Interviewer: The target is a TY-Chap N-terminal domain-containing protein from Gordonia, possibly just one domain of it: MTTSPEQIITDTWRDFTEDLAARLGDLAPGRFDFLEAFRASDRLQLITFRATKPGRIRCTIADDALGDDGHSDAALTSAGFRHLPSRREHVLDITRHQHGVTAVHCIRLLRETWDIPFPTFLLLRDACRTATPFADHAPLYSAATKRHLWAVPDLED

The starting design is a 65-residue minibinder: SKAALKEAFSRIEEIGNNKGFDRERLEKEIKFLKDVIKNSDDDDKDAKIVLKNNLRFFEKLLAAA

Predicted starting complex, target first:
């Protein structure tokens, strides 16, 4: 049975939310993931998730990732972020069991604040892919990123 | 090749922003994406992954259109 295009989009955002929640629940200490948007005009790191200590995660949005239209601060505050002006960042500190509700808030920001129409504009990246060689000694961690994410056709290259 | 990637991202953004789910438009964009992916060099693997994700997604949308 074929679903409608609108239902496919809805289901895809739901699947992405569940994948993000799972990744937040499993984020290894000393590692971080980030959401990066790929657009014609730019390639921006939108939200960084960092395990800061046992059972704790910090979500970070740099001021430079936000638009100039003035709506962003209200949306971030509504999602629970606080502004750190000296660092030019907004931050949200959570415990790991809050990973589900946090993923929902993050997706709302992606769709409504950054106007991302589909999750396929995004990569959720393991920091090991951008880390120095000594930080890449967690091979199972990098291989596992593909089991519950978007169907990437060919990553065996 | 940077120009071709930038154009590809512009075209998938246009589909997303304008909800261009018309079969003819999707077929056109699918053909274009396949061509860009086939002809892109491998220097930007992450961009290629994103293009492949959108290709698969557009194929799903086309099947439902």
């Amino acid at each position: 049975m074929t679903t409608s295009p609108e239902q496919i989009i809805t289901d895809t955002w739901r699947d992405f939310t569940e994948d993000l929640a799972a990744r937040l629940g499993d984020l290894a200490p000393g590692r971080f993931d980030f959401l990066e948007a790929f657009r014609a005009s730019d390639r921006l790191q939108l939200i960084t998730f960092r395990a800061t200590k046992p059972g704790r995660i910090r979500c970070t949005i740099a001021d430079d990732a936000l638009g100039d239209d003035g709506h962003s601060d209200a949306a971030l505050t509504s999602a629970g972020f606080r502004h750190l002006p000296s660092r030019r960042e907004h931050v949200l500190d959570i415990t790991r069991h809050q990973h589900g509700v946090t993923a929902v808030h993050c997706i709302r920001l992606l769709r409504e604040t950054w106007d991302i129409p589909f999750p396929t504009f995004l990569l959720l990246r393991d920091a090991c892919r951008t880390a120095t060689p000594f930080a890449d000694h967690a091979p199972l961690y990098s291989a596992a990123t593909k089991r519950h994410l978007w169907a990437v056709p060919d990553l065996e290259d | 090749s940077k120009a071709a990637l930038k154009e590809a991202f512009s075209r998938i953004e246009e589909i997303g922003n304008n909800k261009g789910f018309d079969r003819e438009r999707l077929e056109k964009e699918i053909k274009f994406l396949k061509d860009v992916i086939k002809n892109s060099d491998d220097d930007d693997k992450d961009a290629k992954i994103v293009l492949k994700n959108n290709l698969r997604f557009f194929e799903k949308l086309l099947a439902a259109a």

How does it sit?

Designer: Binder helices 1 and 3 cover a largely hydrophobic surface. The binder's Phe9, Ile12 and Val50 lie against the patch around target Phe38 and Phe121, while its Phe21, Phe57 and Leu61 cover the region of target Pro5, Ile8, Ile9 and Phe118. Binder Glu13 and Asn54 make hydrogen bonds, and Asp44 and Asp46 pair with target arginines. Every structure and outcome here is computed, and none is measured.

Interviewer: Do I49L and K60R make it a weaker binder?

Designer: No, predicted binding is about unchanged. Both are conservative helix 3 substitutions. Leu49 keeps isoleucine's contact with target Val152 and adds Leu123, while Arg60, like the lysine, only grazes the target. The starting design remains the working design.

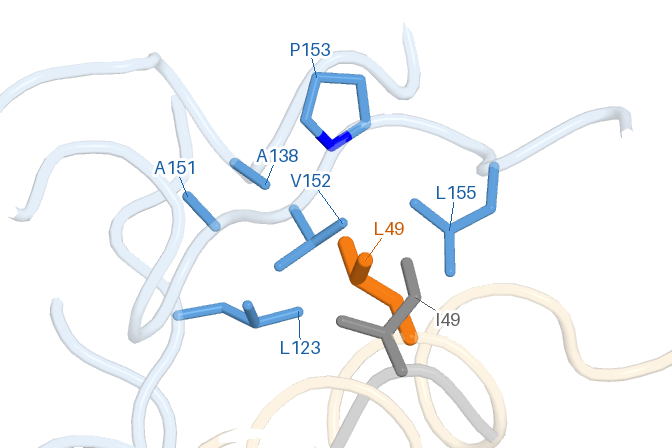
I49L near target Leu123 and Val152, with the old side chain gray, the new one orange and target residues blue. Here and below, any dashes link polar atoms that lie close in one sampled model; a bond that most other predictions lack is treated as absent in the text.

Interviewer: With K45R and K52M, would the complex be more or less stable?

Designer: About equally stable, by prediction. Neither helix 3 lysine has a steady target contact, nor does Arg45. Met52 reaches target Pro153 without evident benefit, so neither substitution is kept.

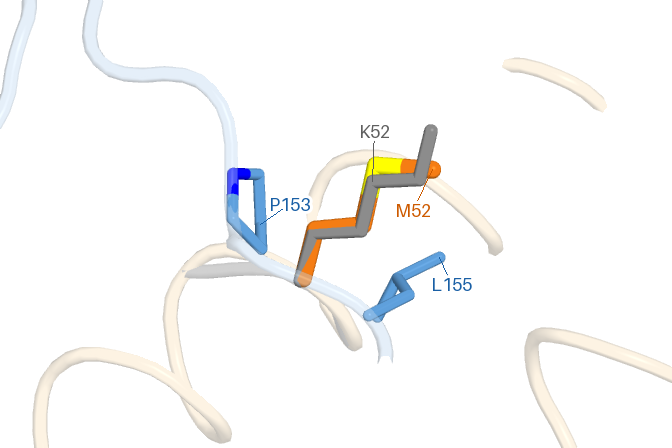
K52M near target Pro153 and Leu155, with the old binder laid onto the new pose.

Interviewer: Judge A47V with F57V: does binding drop?

Designer: Yes, predicted binding drops. Val47 meets target Phe38, as alanine does. But binder Phe57 spans target Ile8, Ile9, Thr12, Phe118 and Thr120, and valine retains only Thr120. It is probably too short for this hollow. The working design stays.

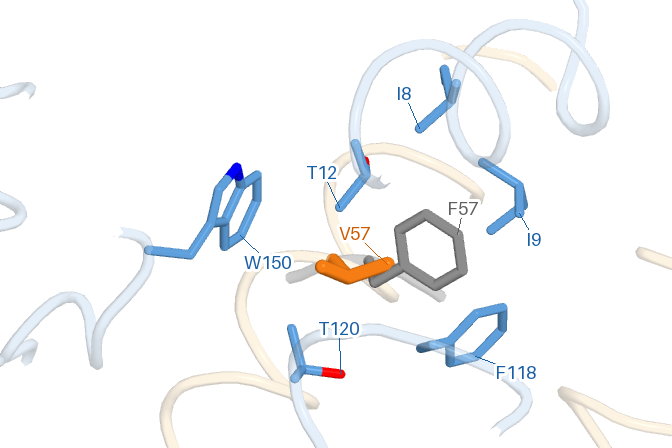
F57V among target Ile8, Ile9, Thr12, Phe118 and Thr120.

Interviewer: Would you expect D46R and N54S to destabilise the complex?

Designer: Yes, it is likely destabilised. Arg46 trades aspartate's salt bridge to target Arg125 for one to Glu36, putting its positive charge beside Arg125. Ser54 still hydrogen-bonds to target Thr120, but loses asparagine's packing and its bond to the backbone there. Either could be responsible, and both are discarded.

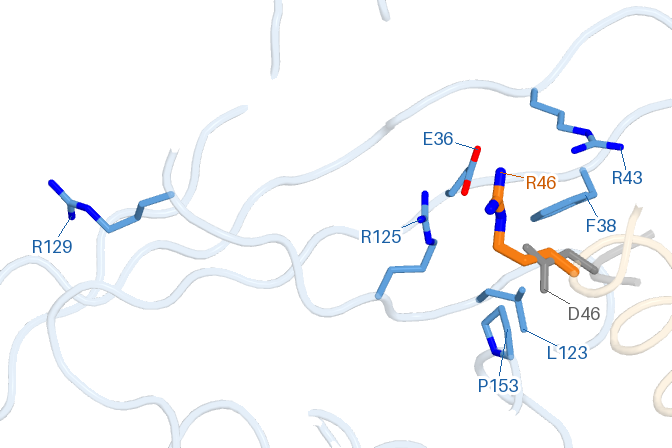
D46R near target Glu36, Phe38, Leu123 and Arg125.

Interviewer: Do K52Q and K60F compromise recognition of the target?

Designer: Yes, modelled recognition suffers. Gln52 stays clear of the target. Phe60 settles against target Ile8 and Leu149, more than lysine manages, but binder Ala64 leaves target Ser4 and Pro5. The ring may displace the end of helix 3. Neither is kept.

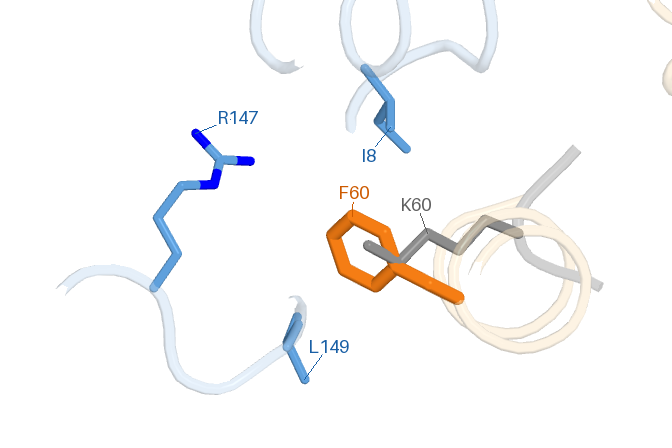
K60F near target Ile8, Arg147 and Leu149.

Interviewer: Do I15T and V50R weaken the binder?

Designer: Yes, it is predicted to be far weaker, and is set aside. The variant has no reliable placement, so its contacts are unknown. Binder Ile15, in helix 1, has no steady target contact, whereas Val50 nestles among target Phe38, Phe121 and Leu123. A long, charged arginine plausibly cannot fit that greasy site.

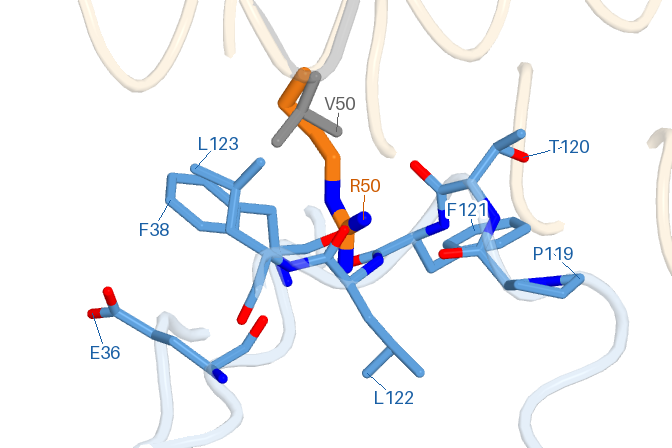
V50R laid onto the earlier design's pose, near target Phe38, Phe121 and Leu123.

Interviewer: Would I49A and L61P leave the complex more or less stable?

Designer: Much less stable, the model says. Ala49 loses target Val152. Pro61 only brushes target Ile8, where leucine covers both it and Pro5, and binder Ala64 comes away too. Proline lacks the backbone hydrogen a helix needs, so it may distort helix 3. The working design holds.

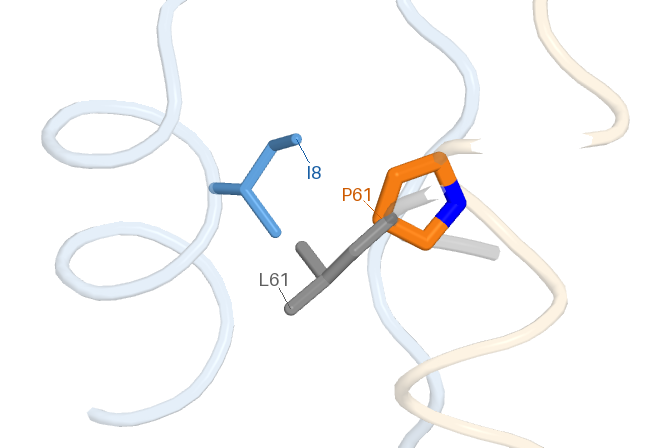
L61P near target Ile8, with the old binder laid onto the new pose.

Interviewer: Judge G16M with A65D: does binding drop?

Designer: Yes, it falls steeply in the prediction. Binder Gly16, in helix 1, skims target Pro117 and Phe118. Methionine there presses on Phe118 and Phe121, but the pose shifts and binder Phe21 loses target Pro5 and Ile9. Terminal Asp65, like alanine, hardly engages. The added bulk may wedge the binder out of place, and neither goes forward.

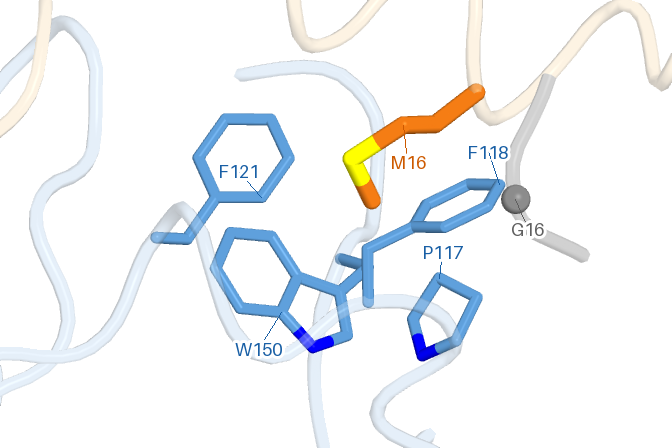
G16M near target Pro117, Phe118 and Phe121.

Interviewer: Would you expect A47V and F58K to destabilise the complex?

Designer: Yes, it is likely much less stable. Val47 still meets target Phe38, and Lys58 grazes target Phe118 as phenylalanine does. Elsewhere, binder Phe21 loses target Phe118, and binder Asp46 nears the like-charged target Glu36. The contacts do not clearly explain so large a fall. Both are dropped.

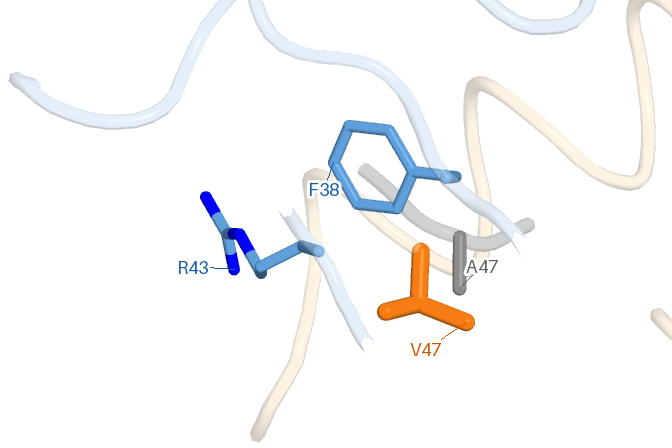
A47V near target Phe38 and Arg43.

Interviewer: Do N53H and F58A compromise recognition?

Designer: No, predicted recognition is about the same. His53 loosens asparagine's contact with target Thr120, and Ala58 has no steady contact. Neither original helix 3 side chain seems essential, which suggests the previous round's trouble goes beyond losing the ring at 58. The working design is unchanged.

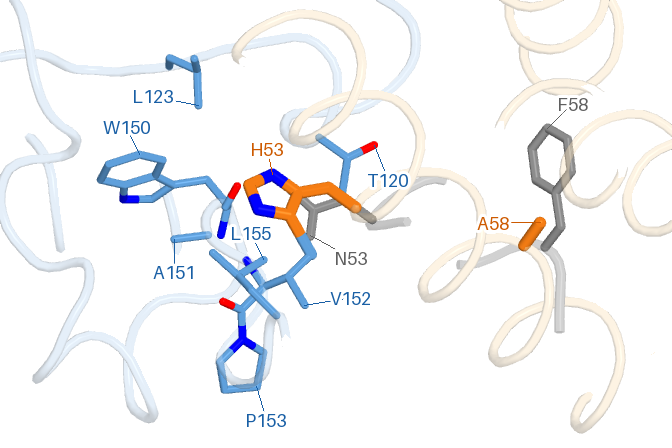
N53H and F58A, with target Thr120, Leu123 and Trp150.

Interviewer: Do F9Y and V50M make a weaker binder?

Designer: Yes, weaker by prediction. Tyr9 keeps target Phe38 and Ala40 but loses Arg39. Met50 keeps valine's partners and adds target Leu122, yet binder Glu13 loses its hydrogen bond to the target's Ala40 backbone. Larger side chains may crowd this patch. Neither is adopted.

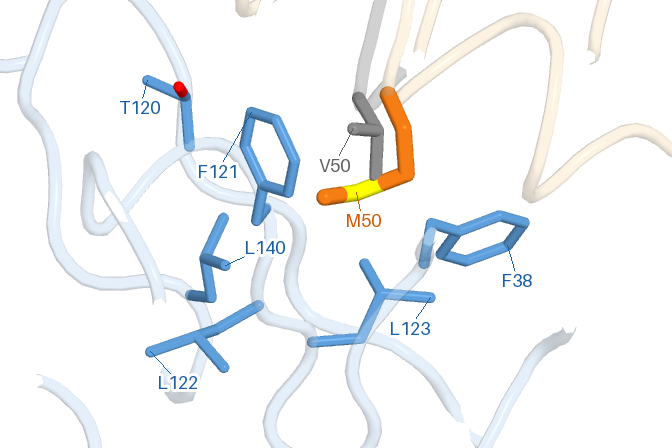
V50M among target Phe38, Phe121, Leu122 and Leu123.

Interviewer: With E13D and N54S, is the complex more or less stable?

Designer: Far less stable, as modelled. Asp13 forms a salt bridge with target Arg39 but gives up the bond to the Ala40 backbone. Ser54 again loses the bond to the target's Thr120 backbone, and the pose shifts. Both side chains are shorter, so reach probably matters. The working design stands.

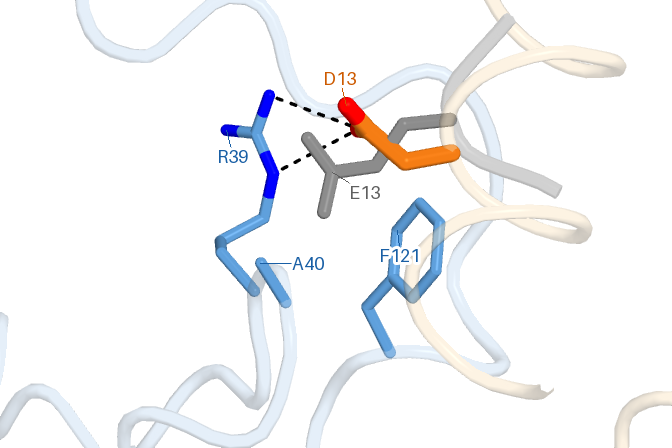
E13D near target Arg39, Ala40 and Phe121.

Interviewer: Judge F9G with F21Y: does binding drop?

Designer: Yes, computed binding drops sharply. Tyr21, in a binder loop, keeps phenylalanine's contacts with target Pro5, Ile9 and Phe118. Gly9 gives up the packing on target Phe38, Arg39 and Ala40, and binder Glu13 loses its backbone bond. Glycine also tends to loosen helices, making it the likelier cause. The pair is rejected.

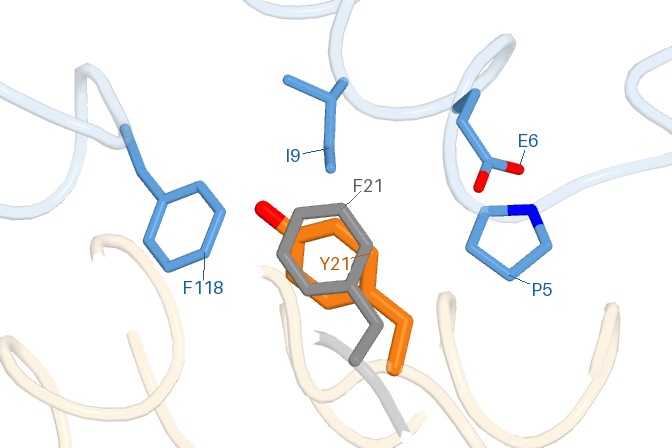
F21Y near target Pro5, Glu6, Ile9 and Phe118.

Interviewer: Would you expect F21Y and A47T to destabilise the complex?

Designer: No, it is likely stabilised, and this becomes the working design. Tyr21 keeps the ring's contacts and adds target Glu6. Thr47 stays on target Phe38 and hydrogen-bonds to Arg43, which alanine and valine side chains cannot do. Both add a hydroxyl beside a charged target residue, which may suit these edges, though the credit cannot be divided.

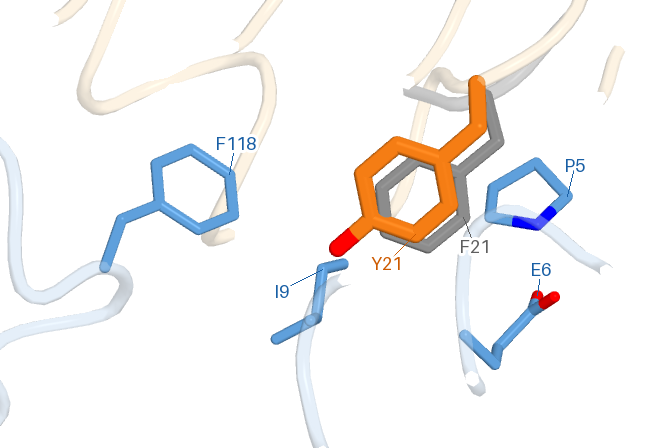
F21Y with target Pro5, Glu6, Ile9 and Phe118.

Interviewer: On that design, do K6R and I49E compromise recognition?

Designer: Yes, recognition is predicted to worsen. Arg6, in helix 1, rests on target Ala40 like lysine. Binder Ile49 now only grazes target Leu123, and glutamate has no steady contact. These small changes explain little. Neither is retained.

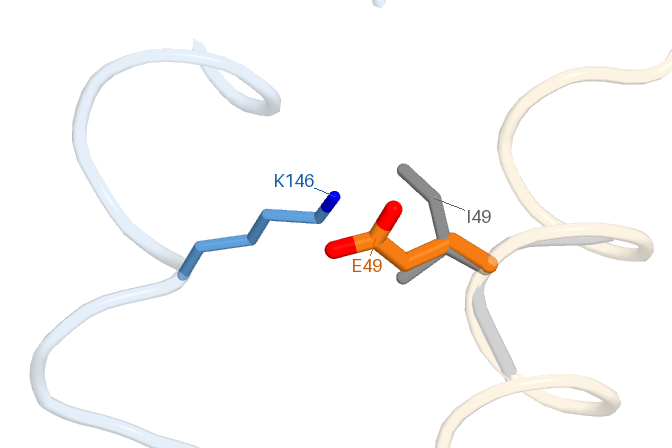
I49E near target Lys146, with the old binder laid onto the new pose.

Interviewer: Do I12V and I49E make it a weaker binder?

Designer: Yes, predicted binding is weaker. Val12 keeps target Phe118 and Phe121, and Glu49 brushes Leu123, but binder Lys6 leaves target Ala40 and binder Thr47 loses its hydrogen bond. Glu49 features in both of these setbacks, hinting that an acid is unwelcome there, although it never appears alone. The working design stays.

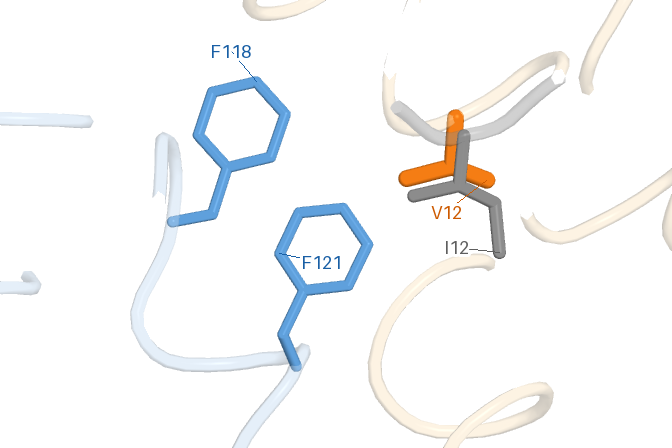
I12V against target Phe118 and Phe121.

Interviewer: With N17Y and F57L, would the complex be more or less stable?

Designer: More stable, by prediction, so both are kept. Binder Asn17, in helix 1, has no steady contact, whereas tyrosine lies against target Asp115 and Pro117 and hydrogen-bonds to the Asp115 backbone. Leu57 gives up target Thr12 but holds Ile9, Phe118 and Thr120, apparently having the reach that valine lacks. Either or both may supply the gain.

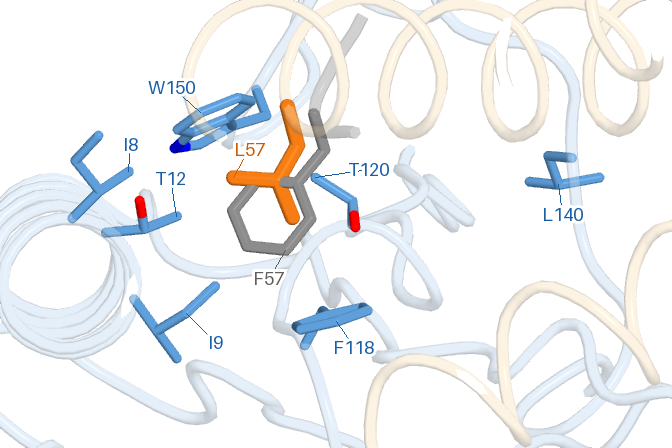
F57L among target Ile9, Thr12, Phe118 and Thr120.

Interviewer: Which design comes out best overall?

Designer: That one, carrying N17Y, F21Y, A47T and F57L. It is predicted to bind better than the start, with a confidently modelled interface: SKAALKEAFSRIEEIGYNKGYDRERLEKEIKFLKDVIKNSDDDDKDTKIVLKNNLRLFEKLLAAA

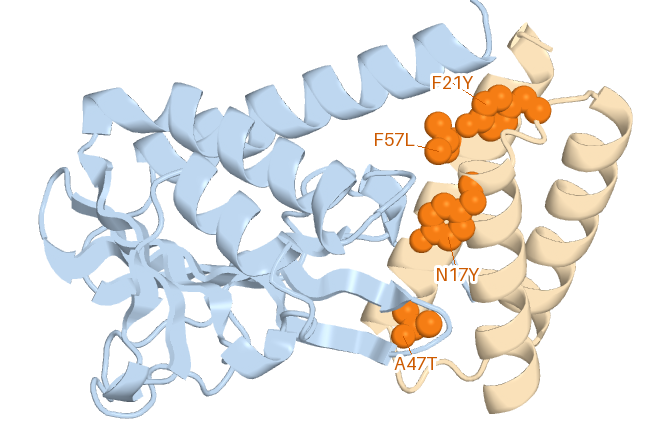
The final complex, with the target pale blue, the binder pale orange and side chains that differ from the start as orange spheres.

Interviewer: What does this target want from a binder?

Designer: The predictions favor closely fitted hydrophobic side chains: binder Phe9, Ile12 and Val50 around target Phe38 and Phe121, and leucines at 57 and 61 over the target's Ile9 region. They favor polar groups with sufficient reach, binder Glu13 and Asn54, bonding to the target backbone at Ala40 and Thr120, and aspartates at 44 and 46 facing target Arg43 and Arg125. At the binder's edges, the favored design has tyrosines at 17 and 21 and threonine at 47, though the threonine's hydrogen bond does not persist in the final model.

They disfavor variants with arginine at binder position 46 or 50, glutamate at 49, bulk at 16 or 60, glycine at 9, proline at 61, valine at 57, or shorter side chains at 13 and 54. Since substitutions come in pairs, each individual preference is an inference.